Researcher: The target is the holo-[acyl-carrier-protein] synthase from Hydrogenibacillus, the enzyme that primes acyl carrier protein, and the binder is a nanobody. What are the two sequences?

Modeller: The target chain: MIVGVGIDLVDQARLARLLERRPRFIERVLTPAERAALPAEGRRRLEFISGRFAAKEALAKAFGTGIGGRFSFQDISLLPGPGGRPAVRAEGDRLKAALGAPGDVRIHVAISHERSHTVAVAIVERWSSAPRLDIDMG
The starting nanobody: QVQLVESGGALVQPGGSLRLSCAASGFTGSPISNRWYRQAPGKEREWVAGMFRLGSSPSYEDSVKGRFTISRDDARNTVYLQMNSLKPEDTAVYYCNVWDEDDYWGQGTQVTVSS

Backbone model:
Amino acid sequence: MIVGVGIDLVDQARLARLLERRPRFIERVLTPAERAALPAEGRRRLEFISGRFAAKEALAKAFGTGIGGRFSFQDISLLPGPGGRPAVRAEGDRLKAALGAPGDVRIHVAISHERSHTVAVAIVERWSSAPRLDIDMG
Amino acid sequence: QVQLVESGGALVQPGGSLRLSCAASGFTGSPISNRWYRQAPGKEREWVAGMFRLGSSPSYEDSVKGRFTISRDDARNTVYLQMNSLKPEDTAVYYCNVWDEDDYWGQGTQVTVSS
Repeated sequence: MIVGVGIDLVDQARLARLLERRPRFIERVLTPAERAALPAEGRRRLEFISGRFAAKEALAKAFGTGIGGRFSFQDISLLPGPGGRPAVRAEGDRLKAALGAPGDVRIHVAISHERSHTVAVAIVERWSSAPRLDIDMG
Repeated sequence: QVQLVESGGALVQPGGSLRLSCAASGFTGSPISNRWYRQAPGKEREWVAGMFRLGSSPSYEDSVKGRFTISRDDARNTVYLQMNSLKPEDTAVYYCNVWDEDDYWGQGTQVTVSS
């Protein structure tokens, strides 16, 4: 059962300019695990940062909050997962507490880059031992 | 020195409207993220609405979607929360928050919705 969907769009040129003026942005948005995978320079570096930012925003929207509601940028890592698909990892207790409700939660993230923008989609699914069809979609 | 000053809180009847303002100073240019939180008596502070300047659309907590609108006047470095169709459960102290590599908080403005 899908309990939330989020989408976010990031202007890559605006991000590039922001990074020149905000030296701690990368450190505040990316977790240590994500920074270990950060490309050193060029378009791949910008796309990596843009993708994680967009994905974390999309995921926060899928939970029904913005970043700073139930979790911050440092509470989530997007790391390579099975089949090469980005996997969401909880970094600490906030996201785990949000995910700790009865039933299994699955998080799916897709990131795409176009010439000028990055788009990310996040889908949150919940499983229970019994079918549940009465979730409020809001 | 970063300063955030909220204003616009008042006593209002159910179904009424208010517009909250948050004037920011001490930032170079526009902050990265602007948010509103609220705290009802005896409850934890909760997120209400937020916006980022990187092309993201505004986002809202489910109970306020369709009723509240966050917006920004970049020229005045001021963020607004337009609150329509107010309900008693919207009664709280509303806090402005800015994230620009660090979190900055205002002191809050009281909104009371009662008949």
Both are numbered straight along the chain shown, not by an antibody scheme. Everything here, structures and outcomes alike, is computed by a prediction model; no experiment has checked it.

Researcher: What does the site look like?

Modeller: It has a greasy patch formed by the target's L15, L18, F25, F53 and F73, ringed by its arginines R14, R21, R22, R24 and R28. The target's D8 and D11 lie at one edge, K61 at another, and a glycine-rich loop runs from G64 to R70. In the starting design, CDR2 covers the greasy patch and CDR3 brings acids to the arginines.

Researcher: Start in CDR2, with S56→W and S57→D together. S56 hydrogen-bonds the target's D8, and S57 bonds K61 through both backbone and side chain. Is this mutant likely to gain or lose affinity?

Modeller: Likely to lose affinity, by the prediction, so the starting design stays the best. W56 rests against the target's L9 and H117, while D57 finds no steady partner. The binder's R35 gains a salt bridge with the target's E57. The likely problem is the loss of small polar contacts to D8 and K61, though the pair can't be separated.

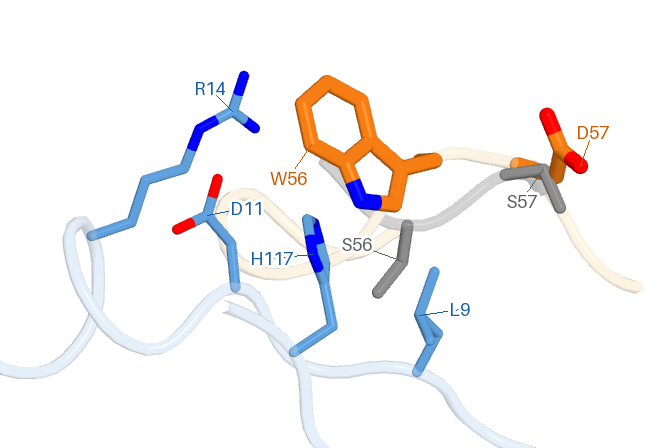
S56→W and S57→D with the target's L9, D11, R14 and H117; old side chains are gray, new ones orange and target residues blue, with the old binder laid onto the new pose. Dashes in these pictures mark polar contacts in a single prediction; the text follows the consensus of the predictions, so the two can differ.

Researcher: In CDR1, T28 makes a backbone hydrogen bond to the target's R22. Does T28→I help or harm binding?

Modeller: It helps, according to the model, and I28 is carried forward in the best design so far. Yet I28 only grazes the target's R22, and the backbone bond is no longer seen. The contacts don't explain the gain.

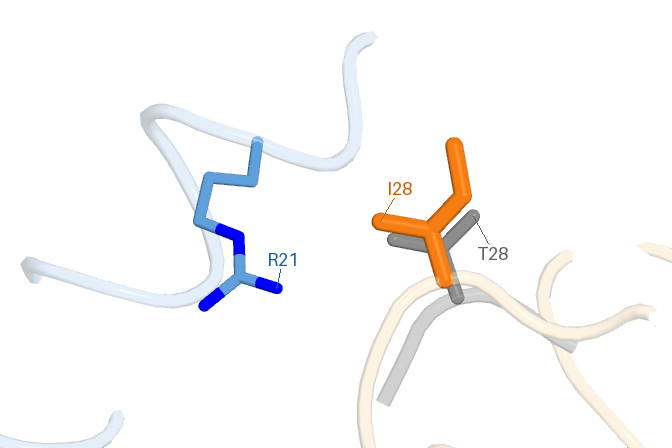
T28→I, with the target's R21.

Researcher: Now CDR3. E101 lies against the target's R22 and R24, has a salt bridge with R24, and reaches the backbone of R24 and F25 with its side chain. Its own backbone bonds R28. Is E101→R better, worse or the same?

Modeller: Much worse, as predicted, and the best design so far is unchanged. The model doesn't settle on a pose it trusts, so there are no new contacts to read. A likely reason is charge: the swap puts a positive side chain among the target's arginines.

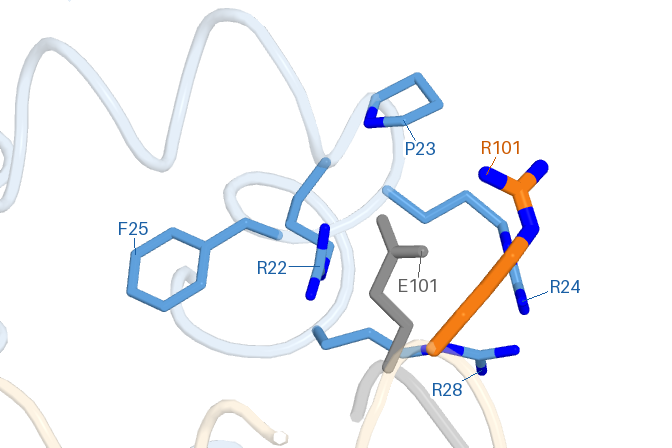
E101→R, laid onto the earlier design's pose, with the target's R22, P23, R24, F25 and R28.

Researcher: Next door, D100 touches the target's R22 and forms a salt bridge with it. Would D100→W gain or lose affinity?

Modeller: It is expected to lose a great deal, so D100 stays. Again the binder has no reliable placement. Tryptophan is bulky and uncharged, so it can't replace the acid's salt bridge with R22, which probably matters here.

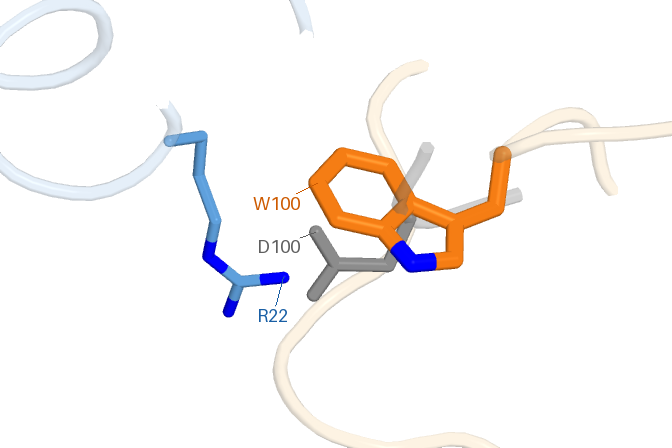
D100→W, with the target's R22.

Researcher: Back in CDR2, F52 sits against the target's F53, E57 and F73. Does F52→L help or harm?

Modeller: It harms, in the model's ranking, and F52 is kept. L52 still meets the target's F53 and E57 but loses F73. Elsewhere, S57 loses both bonds to K61 and W47 loses G69, while R35, Y37 and S56 pick up contacts with I67 and L9. Leucine is smaller and not aromatic, so it probably covers this patch less well.

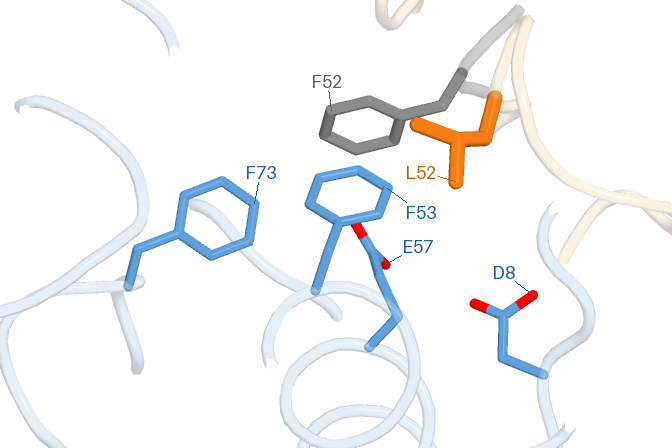
F52→L, with the target's D8, F53, E57 and F73.

Researcher: Then a double mutant, L54→Q with W99→Y. L54 pairs backbone to backbone with the target's D11 and is buried against R14, L15, L18, F25 and F53. W99 covers F25, R28 and F73. Better, worse or the same?

Modeller: Much worse, by prediction; the best design so far stands. No dependable pose emerges for either new residue. Glutamine's polar side chain is a plausible misfit among those greasy residues, but this mutant alone can't say which swap does the damage.

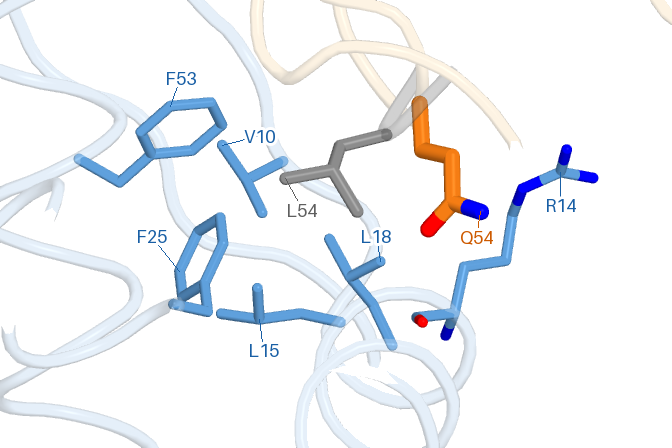
L54→Q, with the target's V10, R14, L15, L18, F25 and F53.

Researcher: G55, also in CDR2, has no side chain and only light contact with the target's L9 and R14. Is G55→S likely to gain or lose affinity?

Modeller: Likely to gain, and by a wide margin in the prediction, so S55 joins I28 in the best design so far. S55 hydrogen-bonds the target's D8, a role S56 gives up as it moves against L9. D103 gains a salt bridge with R28, although R35 now sits near that same positive charge. D100 and E101 each lose a contact, with R22 and the backbone of R24. The small polar side chain probably suits the spot beside D8.

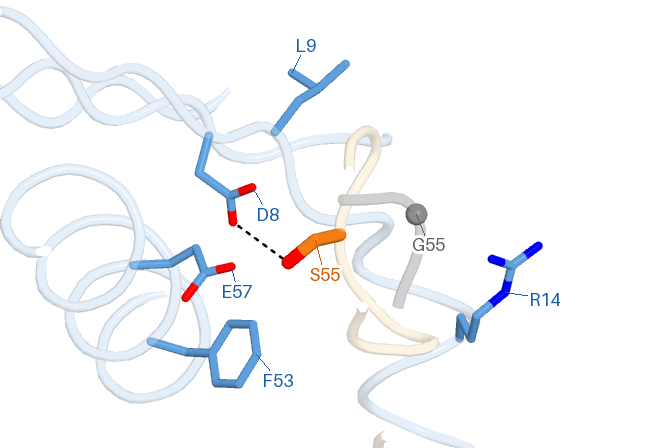
G55→S, with the target's D8, L9, R14, F53 and E57.

Researcher: W99 in CDR3 still covers the target's F25, R28 and F73. Tell me plainly, does W99→L help or harm?

Modeller: It harms badly, as modelled, and W99 remains. L99 has no steady contact with the target. R35 and E101 gain hydrogen bonds, to the backbone of I67 and to R28, but W47 loses G68. Leucine is probably too small to replace the broad aromatic face.

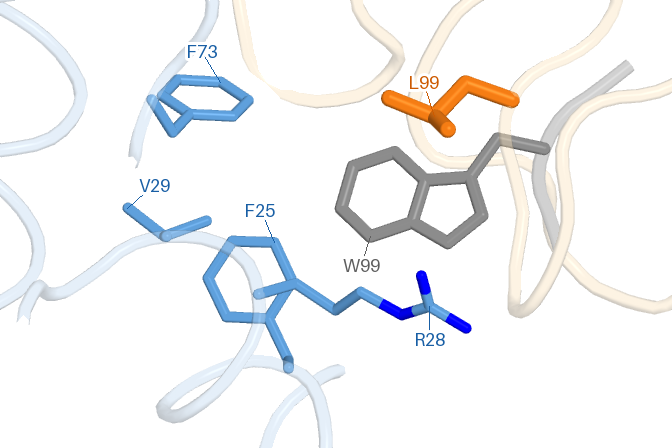
W99→L, with the target's F25, R28, V29 and F73.

Researcher: Next, S56→R with E101→S. S56 now pairs its backbone with the target's L9 and rests against it; E101 lies along R22 and R24, with a salt bridge to R24. Better, worse or the same as the best design so far?

Modeller: Much worse, the model predicts, so neither swap is kept. R56 ends up near the target's R14, like charge facing like. S101 keeps only a backbone hydrogen bond to R28, and Y37 loses its bond to the backbone of G68. Both swaps make the binder less negative beside an arginine-rich surface, a likely handicap, but their shares can't be told apart.

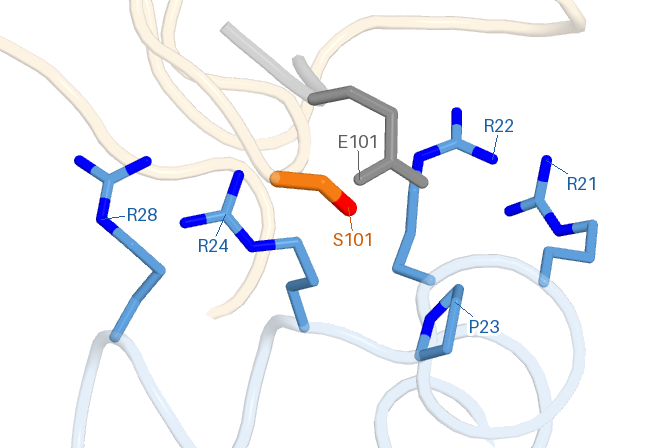
E101→S, with the target's R21, R22, P23, R24 and R28.

Researcher: What about L54→E with S56→N? L54 is still buried against the target's R14, L15, L18, F25 and F53 and paired with D11, and S56 still holds L9. Gain or lose affinity?

Modeller: A loss is predicted, and the best design so far stays. E54 touches only the target's R14 and L18, without the D11 pairing, and N56 has no steady contact. D100 and E101 gain contacts with R22, R24 and F25, while D103 loses its salt bridge with R28. A charged side chain probably suits the greasy patch poorly, though N56 may share the blame.

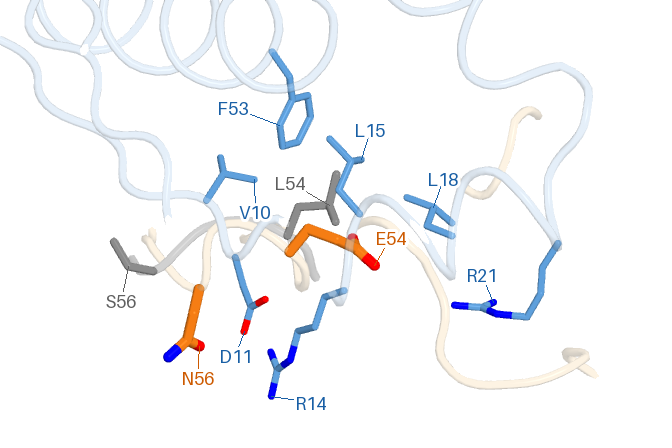
L54→E and S56→N, with the target's V10, D11, R14, L15, L18, R21 and F53.

Researcher: L54→D changes that buried leucine alone. Does it help or harm?

Modeller: It harms severely, by the computed ranking, so L54 holds its place. The model gives no pose worth reading. With no second swap to share the blame, the loss belongs to this one, and the likely reason is again a charge placed among greasy side chains.

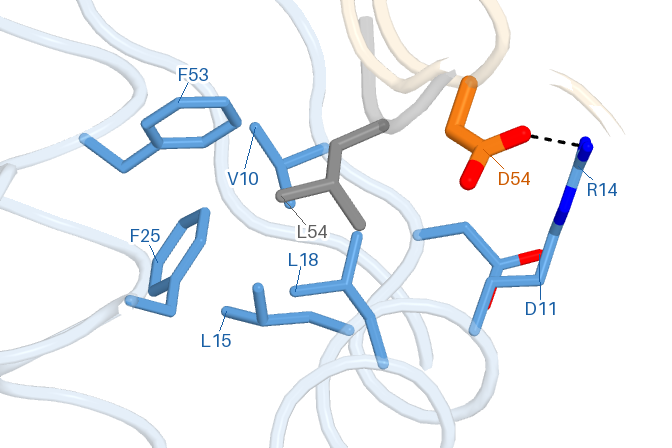
L54→D, with the target's V10, D11, R14, L15, L18, F25 and F53.

Researcher: Now S55→Y with P58→Y. S55 hydrogen-bonds the target's D8, and P58 just brushes K61. Is this mutant better, worse or the same?

Modeller: Much worse, as predicted; S55 and P58 stay. The placement is too uncertain to show contacts. Tyrosine is far bulkier than serine and may not fit beside D8, but the two swaps come together, so that remains a guess.

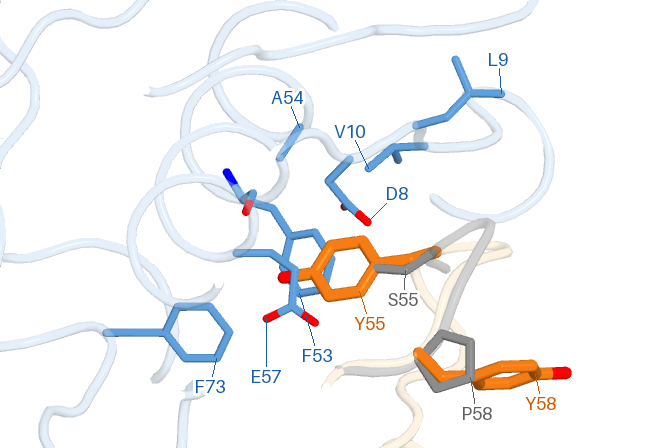
S55→Y and P58→Y, laid onto the earlier design's pose, with the target's D8, L9, V10, F53, A54, E57 and F73.

Researcher: Another CDR2 pair: R53→Y and L54→I. R53 makes a backbone hydrogen bond to the target's R14, and L54 has the buried contacts already described. Gain or lose affinity?

Modeller: A gain is predicted, and both swaps are carried forward with I28 and S55. Y53 keeps the backbone bond and also lies against R14. I54 keeps the D11 pairing and touches the target's V10, R14, L15 and F53, though no longer L18 or F25. S30 gains a backbone bond to R21, and D100 a salt bridge with it. Removing a positive charge near the target's arginines may help, but the credit can't be divided.

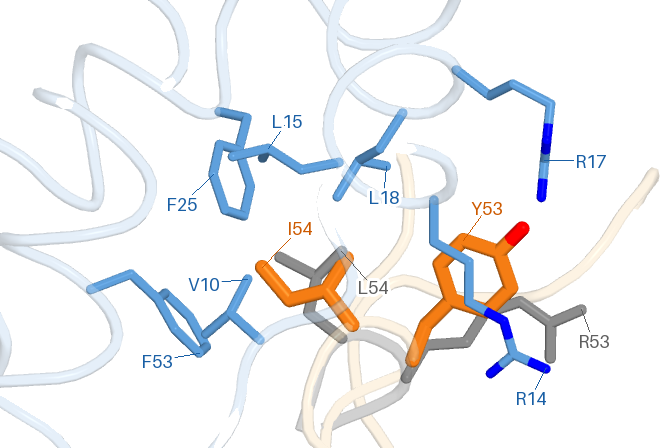
R53→Y and L54→I, with the target's V10, R14, L15, R17, L18, F25 and F53.

Researcher: Take S55→G with W99→F. S55 bonds the target's D8; W99 covers F25, R28 and F73. Help or harm?

Modeller: Serious harm, in the model's view, so the best design so far is unchanged. G55 merely skims the target's L9, and F99 meets only R28. I28, D100 and E101 gain contacts around R22 and R24, but D100 loses its salt bridge with R21 and D103 its own with R28. The missing D8 bond and the smaller aromatic ring probably both cost something, in unknown proportion.

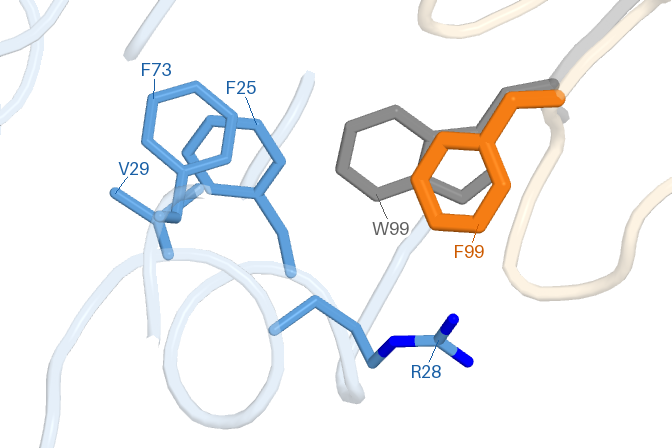
W99→F, with the target's F25, R28, V29 and F73.

Researcher: Y53→E comes alone. Y53 lies against the target's R14 and bonds it through the backbone. Better, worse or the same?

Modeller: About the same, by prediction, so Y53 stays. E53 keeps the backbone bond to R14 and forms a salt bridge with the target's R21, but D100 loses its salt bridge with R21. One acid seems to replace another, which may be why little changes.

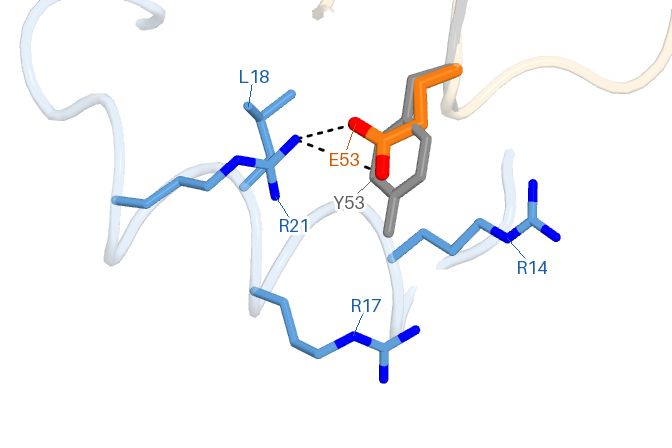
Y53→E, with the target's R14, R17, L18 and R21.

Researcher: And S56→G with W99→F? S56 pairs its backbone with the target's L9 and rests against it; W99 has the same three partners as before. Gain or lose affinity?

Modeller: Likely to lose, the model says, and neither swap is kept. G56 retains the backbone pairing but not the side-chain contact. F99 again reaches only R28, and the salt bridges from D100 to R21 and D103 to R28 disappear. Phenylalanine's smaller ring probably covers less than tryptophan's, though G56 may contribute.

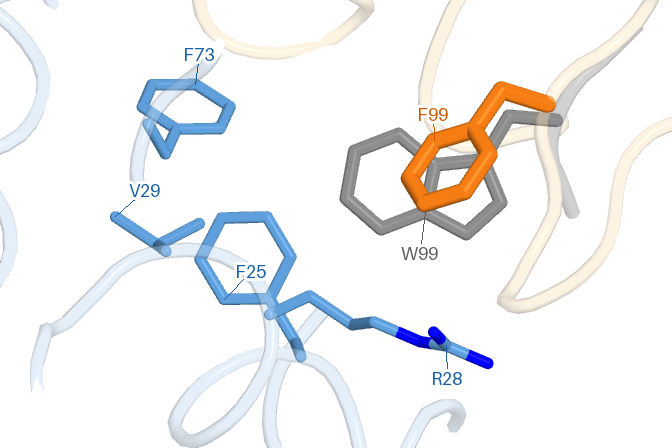
W99→F, with the target's F25, R28, V29 and F73.

Researcher: So which design finishes as the overall best?

Modeller: The one carrying T28→I, R53→Y, L54→I and G55→S, predicted to be far better than the start. Its sequence: QVQLVESGGALVQPGGSLRLSCAASGFIGSPISNRWYRQAPGKEREWVAGMFYISSSPSYEDSVKGRFTISRDDARNTVYLQMNSLKPEDTAVYYCNVWDEDDYWGQGTQVTVSS

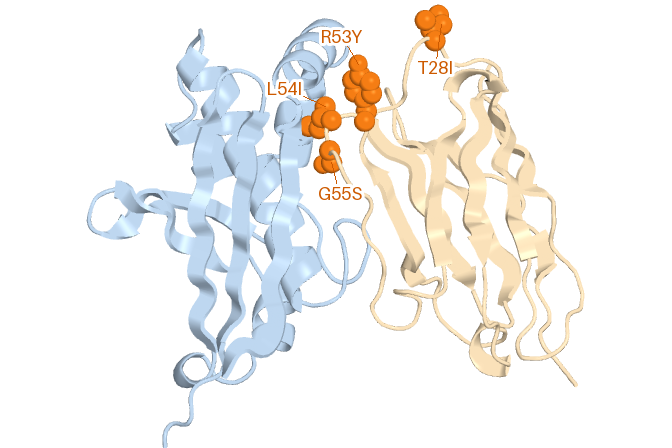
The whole final complex, target pale blue and binder pale orange, with the side chains that differ from the start as orange spheres.

Researcher: What does this target want from a binder?

Modeller: The predictions favor a large aromatic at 99, over the target's F25, R28 and F73: leucine there does badly alone, and tyrosine and phenylalanine appear only in losing pairs. They favor phenylalanine over leucine at 52, against F53, E57 and F73. Position 54 wants a greasy side chain, leucine or isoleucine; aspartate fails alone, and glutamate and glutamine fail in company.

Researcher: And the polar positions?

Modeller: Serine at 55 is favored, beside the target's D8. Serine at 56, against L9, is the safest choice seen, though every swap there came with another. Acids at 100 and 101 suit the target's arginines; arginine at 101 and tryptophan at 100 are predicted to be very costly. Position 53 is more tolerant, with tyrosine and glutamate ranking alike. Isoleucine at 28 is favored for reasons the contacts don't show. Above all, avoid charge in the greasy patch and added positive charge near the arginines.